Biochemist: The starting design is a 123-residue nanobody against the middle component of a three-component ABC system from Campylobacterales.

Target: MNDTYNNIGISIVGFLSIIRFFDEIEYSKSLLINPILLHNKTVTYLKSRTTKPKGIEDLITSKIELFFDFNKRYYSFLELSINTIIIAQKMNFITLQNSKIIPIKEQIDKFDFSNESLGTRAINIIQASEKLSVLLKQENTDSLYFTLRIEI

Starting nanobody: QVQLVETGGGLVQAGGSLRLSCAASGSLARIVAMGWFRQAPGKEREFVATIFWVGGDTYYADSVKGRFTISRDNGKNMVYLQMHSLKPEDTAIYYCAAAYRFDSVSPSEYRYWGQGTQVTVSS

Co-folded model of the target and the binder:
């Protein structure tokens, strides 16, 4: 068992830590957050200051072992991801419009991402989040799904 | 918008110590790192130290390792640069800066800057 359960609390932290960098994000693109950020080995790699992947494909080819059987991992997180979006909406962090998630910046700005009491796993996820946000912005959703070999 | 205000600069004898402070305010949710840069007359702005905003990992220029310590207070938006064993070549304007990007040693990676504080080290 990993150091922590994949629960709604850690998933909300991961979700908010990514969407804070977006003006809007497609709903389907946001479903990629959990299978990447709630994978401890991937977070450990991404949070390193010297890790500078140029894109999702570069990340995959540099660390193929982190993406082994990613399609299965994507689907194993799908329910948690959907529930996270529902709760984030009910907590007034986002609105949904035309299949896009729109962050409510004023509310997200009140979340203290530097709060050490969030725990070590949350800290690691937050430290990796900027790099993942850059990677997610570089490609459209369909291209990301293709590159990650996710079967719809 | 992020606003950064440096304090603590001044005149100090070689071998002495000085502590710089940087107060950050505004929309801080996107900040990934904060750092100190310096610029001596006639030279380009150079990296001094950076601290990762979450978790507190630190990085230093080789010229200041072992002499300078960057730190951040818990729960406050303050960053400090403790300088020891100061040399005349440390004389410069010191700038506090904040970055949205993880690679935080180049001035071009920093989006927000303070106005700077003068540090003068006399021989």
């Amino acid at each position: 068992m990993n150091d922590t359960y994949n629960n709604i609390g850690i998933s909300i932290v991961g979700f908010l830590s990514i969407i804070r960098f977006f003006d809007e994000i497609e709903y389907s693109k946001s479903l990629l957050i959990n299978p990447i950020l709630l994978h401890n080995k991937t977070v450990t790699y991404l949070k390193s200051r010297t890790t500078k992947p140029k894109g999702i494909e570069d990340l995959i080819t540099s660390k193929i072992e982190l993406f082994f059987d990613f399609n299965k991992r994507y689907y194993s997180f799908l329910e948690l991801s959907i529930n996270t979006i529902i709760i984030a909406q009910k907590m007034n962090f986002i609105t949904l419009q035309n299949s896009k998630i729109i962050p409510i910046k004023e509310q997200i700005d009140k979340f203290d991402f530097s709060n050490e009491s969030l725990g070590t796993r949350a800290i690691n996820i937050i430290q990796a989040s900027e790099k993942l946000s850059v990677l997610l912005k570089q490609e459209n959703t369909d291209s990301l799904y293709f590159t990650l070999r996710i079967e719809i | 918008q992020v606003q950064l205000v440096e304090t603590g600069g001044g005149l100090v004898q070689a071998g002495g110590s000085l502590r710089l402070s940087c107060a950050a305010s505004g929309s801080l949710a996107r900040i990934v790192a904060m750092g100190w840069f310096r610029q001596a007359p006639g030279k380009e702005r150079e990296f001094v130290a950076t601290i990762f905003w979450v978790g507190g990992d630190t990085y230093y220029a080789d010229s200041v390792k072992g002499r300078f310590t960057i730190s951040r207070d818990n729960g406050k938006n303050m960053v400090y640069l403790q300088m020891h064993s100061l040399k005349p070549e440390d004389t410069a304007i010191y700038y506090c800066a904040a970055a949205y990007r993880f690679d935080s040693v180049s001035p071009s990676e920093y989006r927000y800057w303070g106005q700077g504080t003068q540090v003068t080290v006399s021989s």

How does it sit?

Structural biologist: None of these binders has been made or assayed, so structures and outcomes alike are predictions. Numbering runs sequentially along each chain, without an antibody scheme. In CDR1, Ala29, Arg30 and Val32 gather around target Arg20 and Phe21. CDR2 sets Val54 against target Ile123 and Ile126, while in CDR3, Phe102 and Asp103 meet the target's basic loop at Arg49 and Lys52.

Biochemist: Call the best design at each stage the parent. In p.Asp57Ser with p.Phe102Ile, the old aspartate grazes target Gln127, while the phenylalanine lies against target Ser48, Arg49 and Lys131, its backbone hydrogen-bonded to Glu130. Does this mutant bind more tightly than the parent?

Structural biologist: No, far less tightly, by prediction. It has no reliable placement on the target, so I can't divide the blame between the mutations.

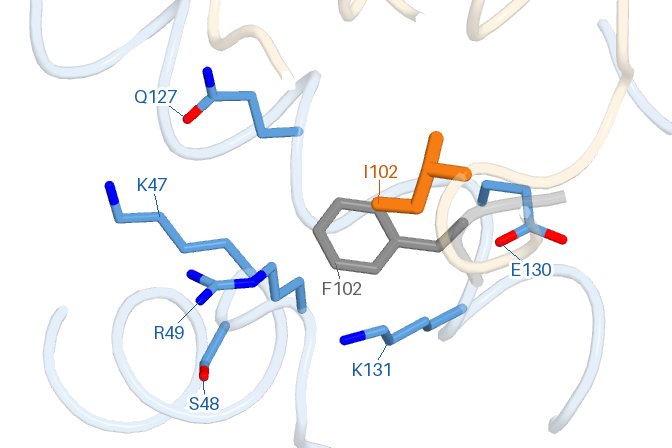
The p.Phe102Ile site, with the old side chain gray, the new one orange, and target residues including Ser48, Arg49 and Lys131 blue. These views use one predicted model apiece and draw its polar contacts as dashes; the discussion ignores those that don't recur across predictions.

Biochemist: Binder Val54 nestles among target Ser114, Ile123, Ile126 and Gln127, with a backbone hydrogen bond to Gln127. I need a binder at least as good as the parent. Does p.Val54Leu clear that bar?

Structural biologist: No, it is predicted to fall far short, and no convincing complex emerges. Leucine is also hydrophobic, so valine's compact, beta-branched shape may be what matters.

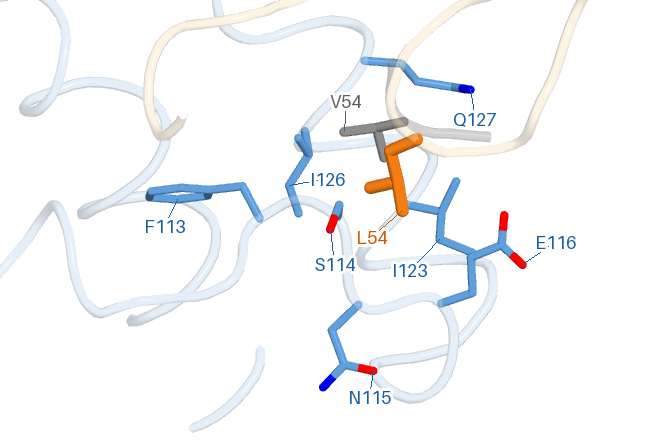
The p.Val54Leu site with target Ser114, Ile123, Ile126 and Gln127.

Biochemist: Binder Ser27 only brushes target Asp109. Would you estimate that p.Ser27Tyr strengthens, weakens or preserves binding?

Structural biologist: Strengthens it greatly, by this estimate, and this becomes the parent. Tyr27 rests against target Lys105 and Asp109 and hydrogen-bonds to the Arg20 backbone. The backbones of binder Leu28 and Ala29 also gain hydrogen bonds to target Asp109. The ring probably spans a gap that serine cannot, helping to seat CDR1.

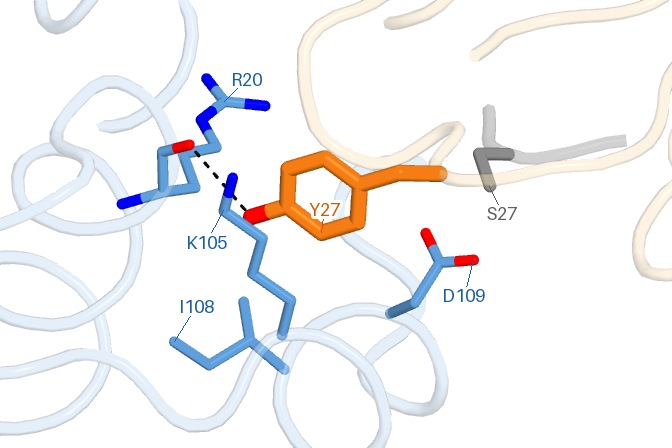
The p.Ser27Tyr site with target Arg20, Lys105 and Asp109.

Biochemist: What's the binding verdict on p.Tyr27Glu, replacing that link to target Arg20, Lys105 and Asp109?

Structural biologist: Unfavorable: much weaker predicted binding. Glutamate keeps only the contact with target Asp109, and the neighboring backbone bonds to that residue disappear. Repulsion between the two carboxylates likely compounds the loss of the ring.

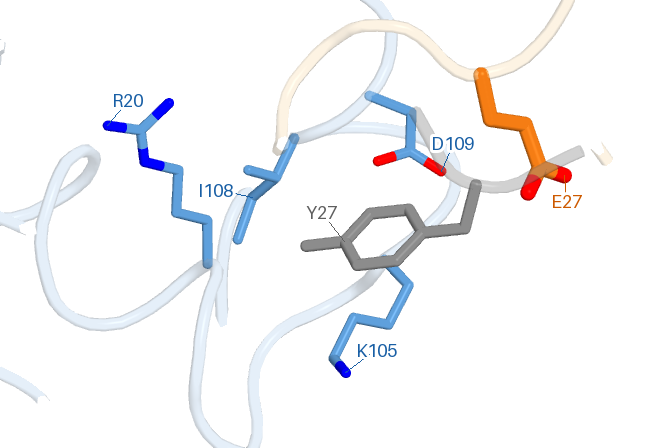
The p.Tyr27Glu site with target Arg20, Lys105 and Asp109.

Biochemist: Take p.Trp53Tyr, p.Tyr100Asp and p.Arg101Leu together. On the target, the tryptophan skims Ser114, the tyrosine Phe21 and Glu130, and the arginine Glu130 and Val134. Does this mutant bind more tightly?

Structural biologist: No, much less tightly in the prediction, with no dependable pose. Adding an acid and removing a base near target Glu130 could be unfavorable, but no mutation is isolated.

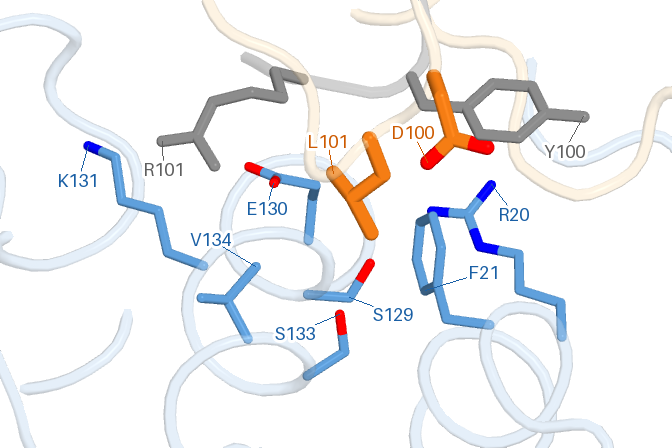
The p.Arg101Leu and p.Tyr100Asp mutations laid onto the parent's pose, with target Phe21, Glu130 and Val134.

Biochemist: Pairing p.Tyr27Trp with p.Val54Asp changes both the ring against target Lys105 and Asp109 and the valine against Ile123 and Ile126. Does that at least match the parent?

Structural biologist: No, it is expected to fall well short, and its position is uncertain. Pressing a charge against two isoleucines is plausibly costly, though the tryptophan may contribute.

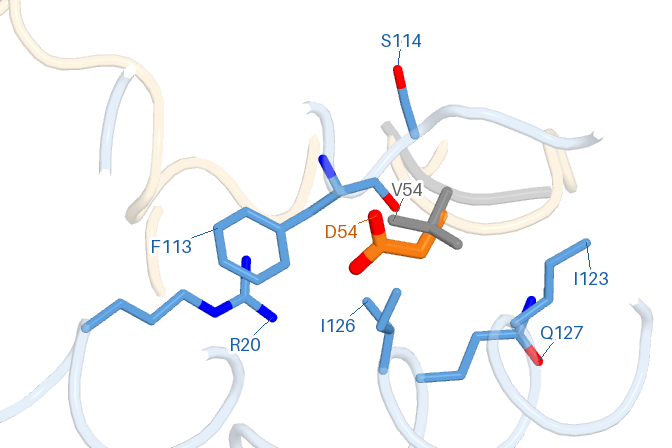
The p.Val54Asp site with target Phe113, Ile123 and Ile126.

Biochemist: Binder Gly26 grazes target Asp109, and Phe102 now leans on target Arg49. What's your estimate for p.Gly26Thr with p.Phe102Tyr?

Structural biologist: They weaken predicted binding sharply. Thr26 holds no lasting contact, and Tyr102 lies against target Lys131, its backbone bonded to Glu130. Binder Tyr27 loses target Arg20 and Lys105, and binder Leu28 loses its hydrogen bond. CDR1 may need glycine's flexibility, but either mutation could be responsible.

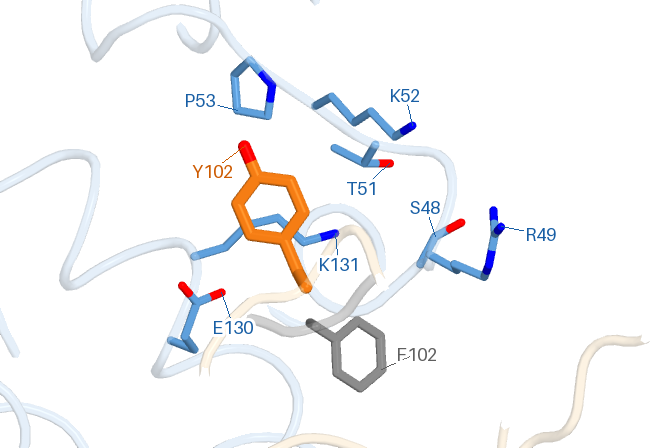
The p.Phe102Tyr site with target Arg49, Glu130 and Lys131.

Biochemist: Binder Leu28 bonds through its backbone to target Asp109, and Gly55 just reaches target Gln127. What's the verdict on p.Leu28Asn with p.Gly55His?

Structural biologist: Unfavorable: far weaker computed binding. There is no trustworthy pose, so contacts can't explain it; either mutation might reshape its loop.

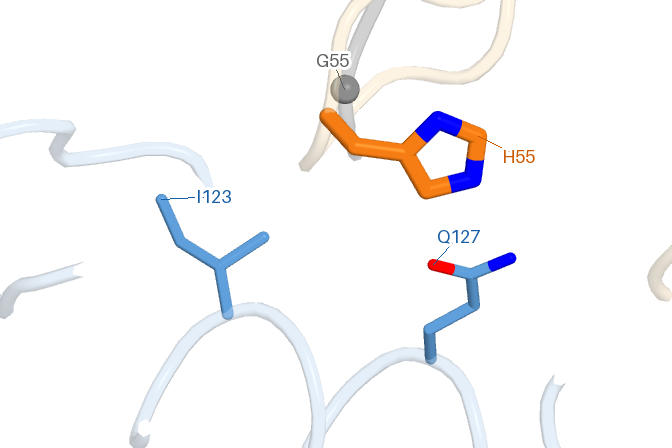
The p.Gly55His site with target Ile123 and Gln127.

Biochemist: Returning to the valine among target Ser114, Ile123, Ile126 and Gln127, does the p.Val54Trp mutant bind more tightly?

Structural biologist: No, less tightly, as modelled. Tryptophan keeps three of those neighbors but loses target Ile123 and the backbone bond to Gln127. It costs less than the smaller leucine does, which suggests a question of fit beyond size alone.

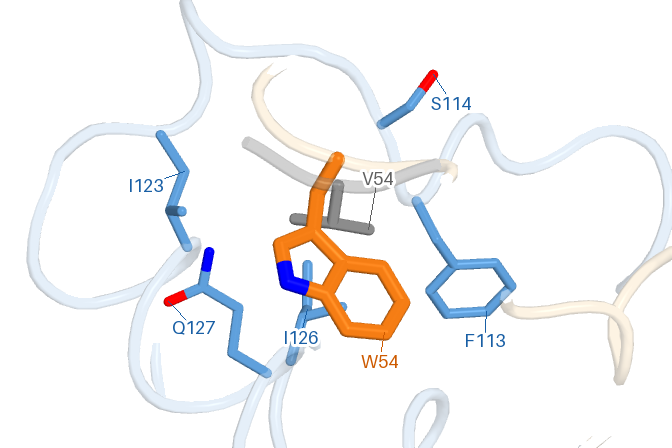
The p.Val54Trp site with target Ser114, Ile123, Ile126 and Gln127.

Biochemist: Combine p.Tyr27Ser, replacing the ring at target Arg20, Lys105 and Asp109, with p.Arg101Tyr, replacing a light touch on target Glu130 and Val134. Does that clear the parent's bar?

Structural biologist: No, the prediction puts it far below, without a settled pose. Undoing the earlier tyrosine gain probably contributes, while the effect at binder position 101 is unresolved.

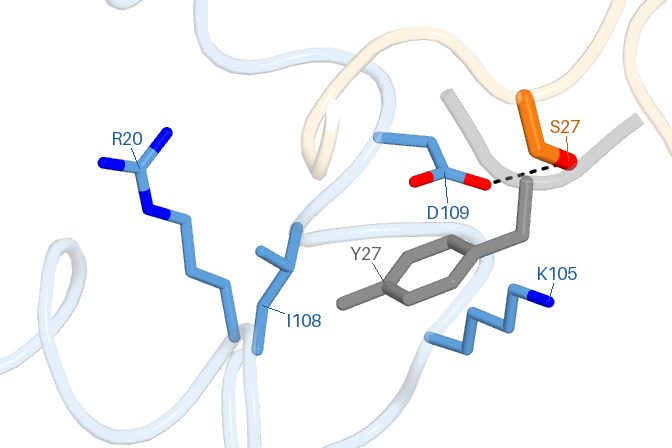
The p.Tyr27Ser site with target Arg20, Lys105 and Asp109.

Biochemist: Binder Gly26 hardly meets target Asp109, and Tyr100 hardly meets target Phe21 and Glu130. Do p.Gly26Thr and p.Tyr100Phe together strengthen, weaken or preserve binding?

Structural biologist: They weaken it greatly, by this estimate, leaving no credible placement. Both mutants carrying Thr26 fare poorly, which casts suspicion on it without isolating it.

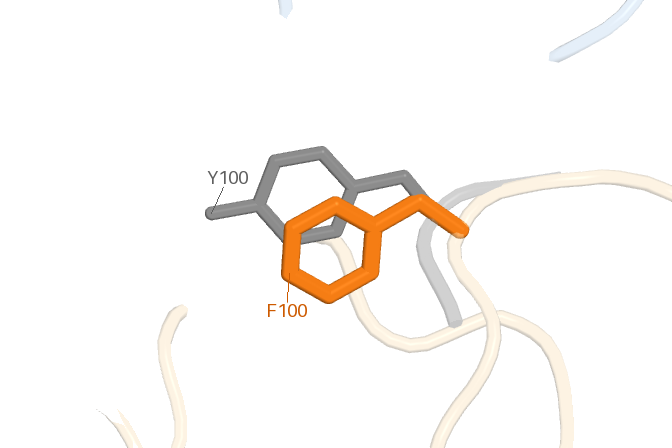
The p.Tyr100Phe site, with no target residue close enough to draw.

Biochemist: In this parent, Asp103 only skims target Lys52. What's the verdict on p.Asp103Pro?

Structural biologist: Unfavorable: weaker predicted binding. Proline makes no steady contact, though binder Val54 picks up target Phe113. Losing a negative charge near the basic loop, or constraining the CDR3 backbone, could account for the drop.

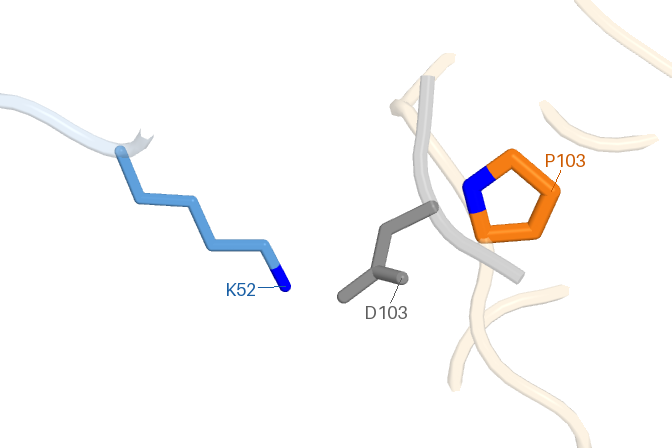
The p.Asp103Pro site with target Lys52.

Biochemist: Binder Phe52 now rests on target Arg49, while Tyr100 brushes target Phe21 and Glu130. With p.Phe52Arg and p.Tyr100Arg, does the mutant bind more tightly?

Structural biologist: Yes, more tightly by prediction, and both mutations join Tyr27 in the new parent. Arg52 forms a salt bridge with target Glu130, hydrogen-bonds to the Lys47 backbone and lies along Gln127. Arg100 merely sits near a like charge, target Lys137. The contacts point to Arg52, whose long side chain can reach several polar partners, but the two effects aren't separated.

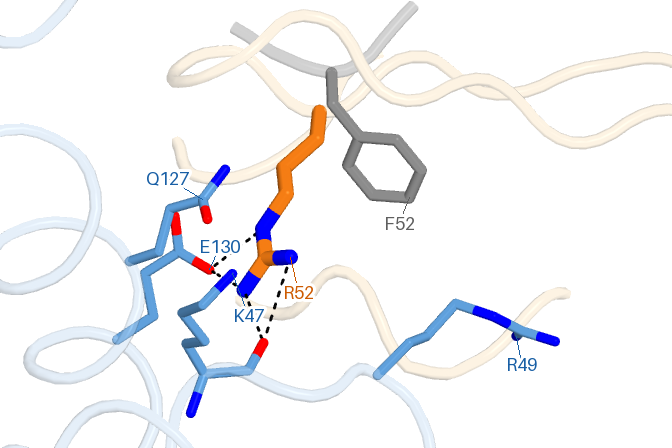
The p.Phe52Arg site with target Lys47, Gln127 and Glu130.

Biochemist: Binder Phe102 still leans on target Arg49. Is p.Phe102Trp at least as good as the parent?

Structural biologist: Yes, it roughly matches it in predicted binding, so the parent stays. Tryptophan keeps that contact and adds a backbone hydrogen bond to target Arg49. Either aromatic face seems adequate against the arginine.

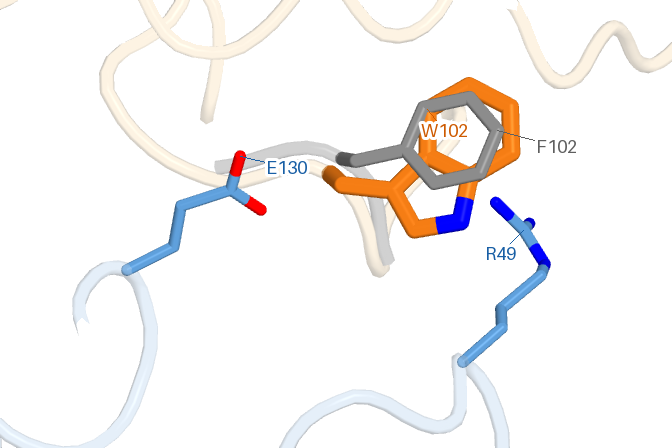
The p.Phe102Trp site with target Arg49 and Glu130.

Biochemist: Consider p.Tyr27Trp, p.Arg52Asn and p.Asp103Gln. On the target, the tyrosine engages Arg20, Lys105 and Asp109, the arginine Lys47, Gln127 and Glu130, and the aspartate now Arg49 and Lys52. The verdict?

Structural biologist: Unfavorable: much weaker computed binding. Trp27 keeps target Lys105 and Asp109, hydrogen-bonding to the latter instead of Arg20. Asn52 scarcely reaches target Glu130, Gln103 has no stable partner, and two CDR1 backbone bonds vanish. The lost salt bridge is probably one of several costs.

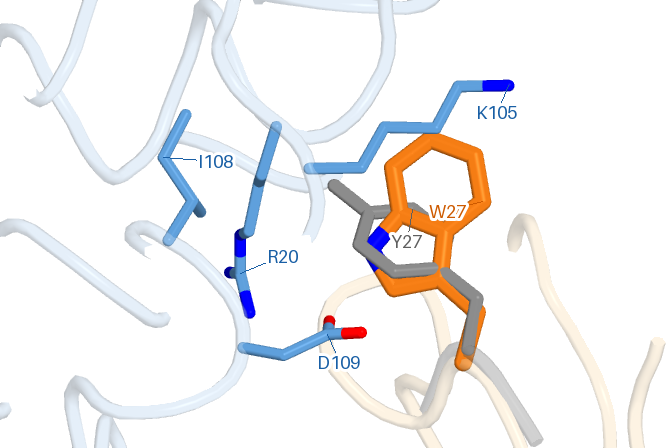
The p.Tyr27Trp site with target Arg20, Lys105 and Asp109.

Biochemist: Binder Tyr27 holds target Arg20, Lys105 and Asp109, Met34 has no steady target contact, and Tyr59 grazes target Arg49. What's your estimate for p.Tyr27Ser, p.Met34Ile and p.Tyr59Trp together?

Structural biologist: They strengthen predicted binding, and all three carry forward. Ser27 hydrogen-bonds to target Asp109, Trp59 lies against target Arg49, and Ile34 makes no lasting contact. Binder Arg52 gains a bond to the target Gln127 backbone, while binder Leu28 and Ala29 lose theirs to Asp109. A broader ring against arginine, or an internal adjustment from isoleucine, may offset the missing tyrosine; this doesn't show that serine itself is better.

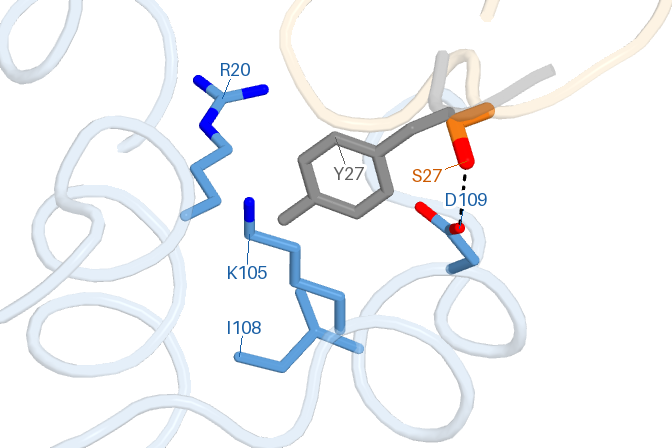
The p.Tyr27Ser site with target Arg20, Lys105, Ile108 and Asp109.

Biochemist: Binder Arg30 hydrogen-bonds to the target backbone at Arg20 and Phe22, touches Phe21 and forms a salt bridge with Asp23, though near the like charge of Lys105. Binder Phe102 rests on target Arg49. What's the verdict on p.Arg30Tyr with p.Phe102Tyr?

Structural biologist: Unfavorable: weaker modelled binding. Tyr30 touches target Arg20 and hydrogen-bonds to Lys105, but gives up the arginine's network. Tyr102 has no steady contact, and binder Asp103 loses target Arg49 and its backbone bond to Lys52. Either site could explain the decline.

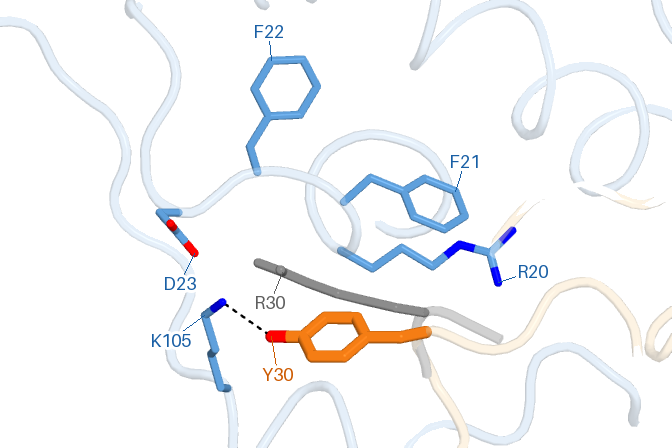
The p.Arg30Tyr site with target Arg20, Phe21, Phe22, Asp23 and Lys105.

Biochemist: Which design is best overall?

Structural biologist: The one carrying p.Met34Ile, p.Phe52Arg, p.Tyr59Trp and p.Tyr100Arg, with position 27 back at serine. It is predicted to bind far better than the start, with a confidently modelled interface.

Final nanobody: QVQLVETGGGLVQAGGSLRLSCAASGSLARIVAIGWFRQAPGKEREFVATIRWVGGDTWYADSVKGRFTISRDNGKNMVYLQMHSLKPEDTAIYYCAAARRFDSVSPSEYRYWGQGTQVTVSS

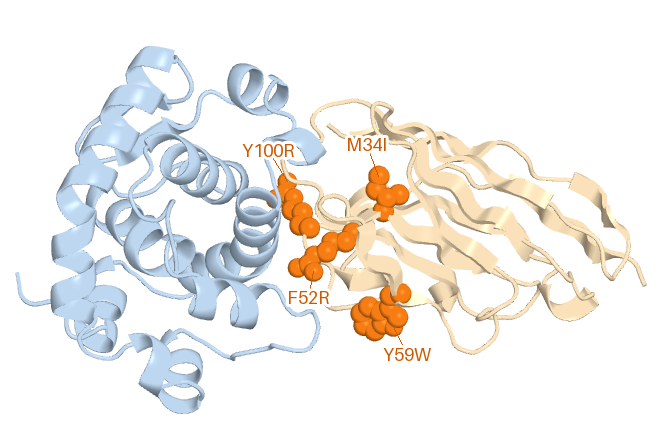
The whole final complex, with the target pale blue, the binder pale orange and side chains that differ from the start as orange spheres.

Biochemist: So what does this target want from a binder?

Structural biologist: The predictions favor a compact valine at binder position 54, against target Ile123 and Ile126. They also favor arginine at 52 to reach target Glu130, and at 30 to engage target Asp23 and the nearby backbone, though that evidence comes from combined mutations. The target's Arg49 and Lys52 loop appears to suit binder Trp59, phenylalanine or tryptophan at 102, and aspartate at 103. At binder position 27 they favor a neutral hydrogen-bond donor: tyrosine wins as a single mutation, while serine serves alongside Ile34 and Trp59.

On the binder, they disfavor glutamate at 27, leucine or tryptophan at 54, and proline at 103. Aspartate at 54, threonine at 26 and tyrosine at 102 also merit caution, though each appears only alongside other mutations.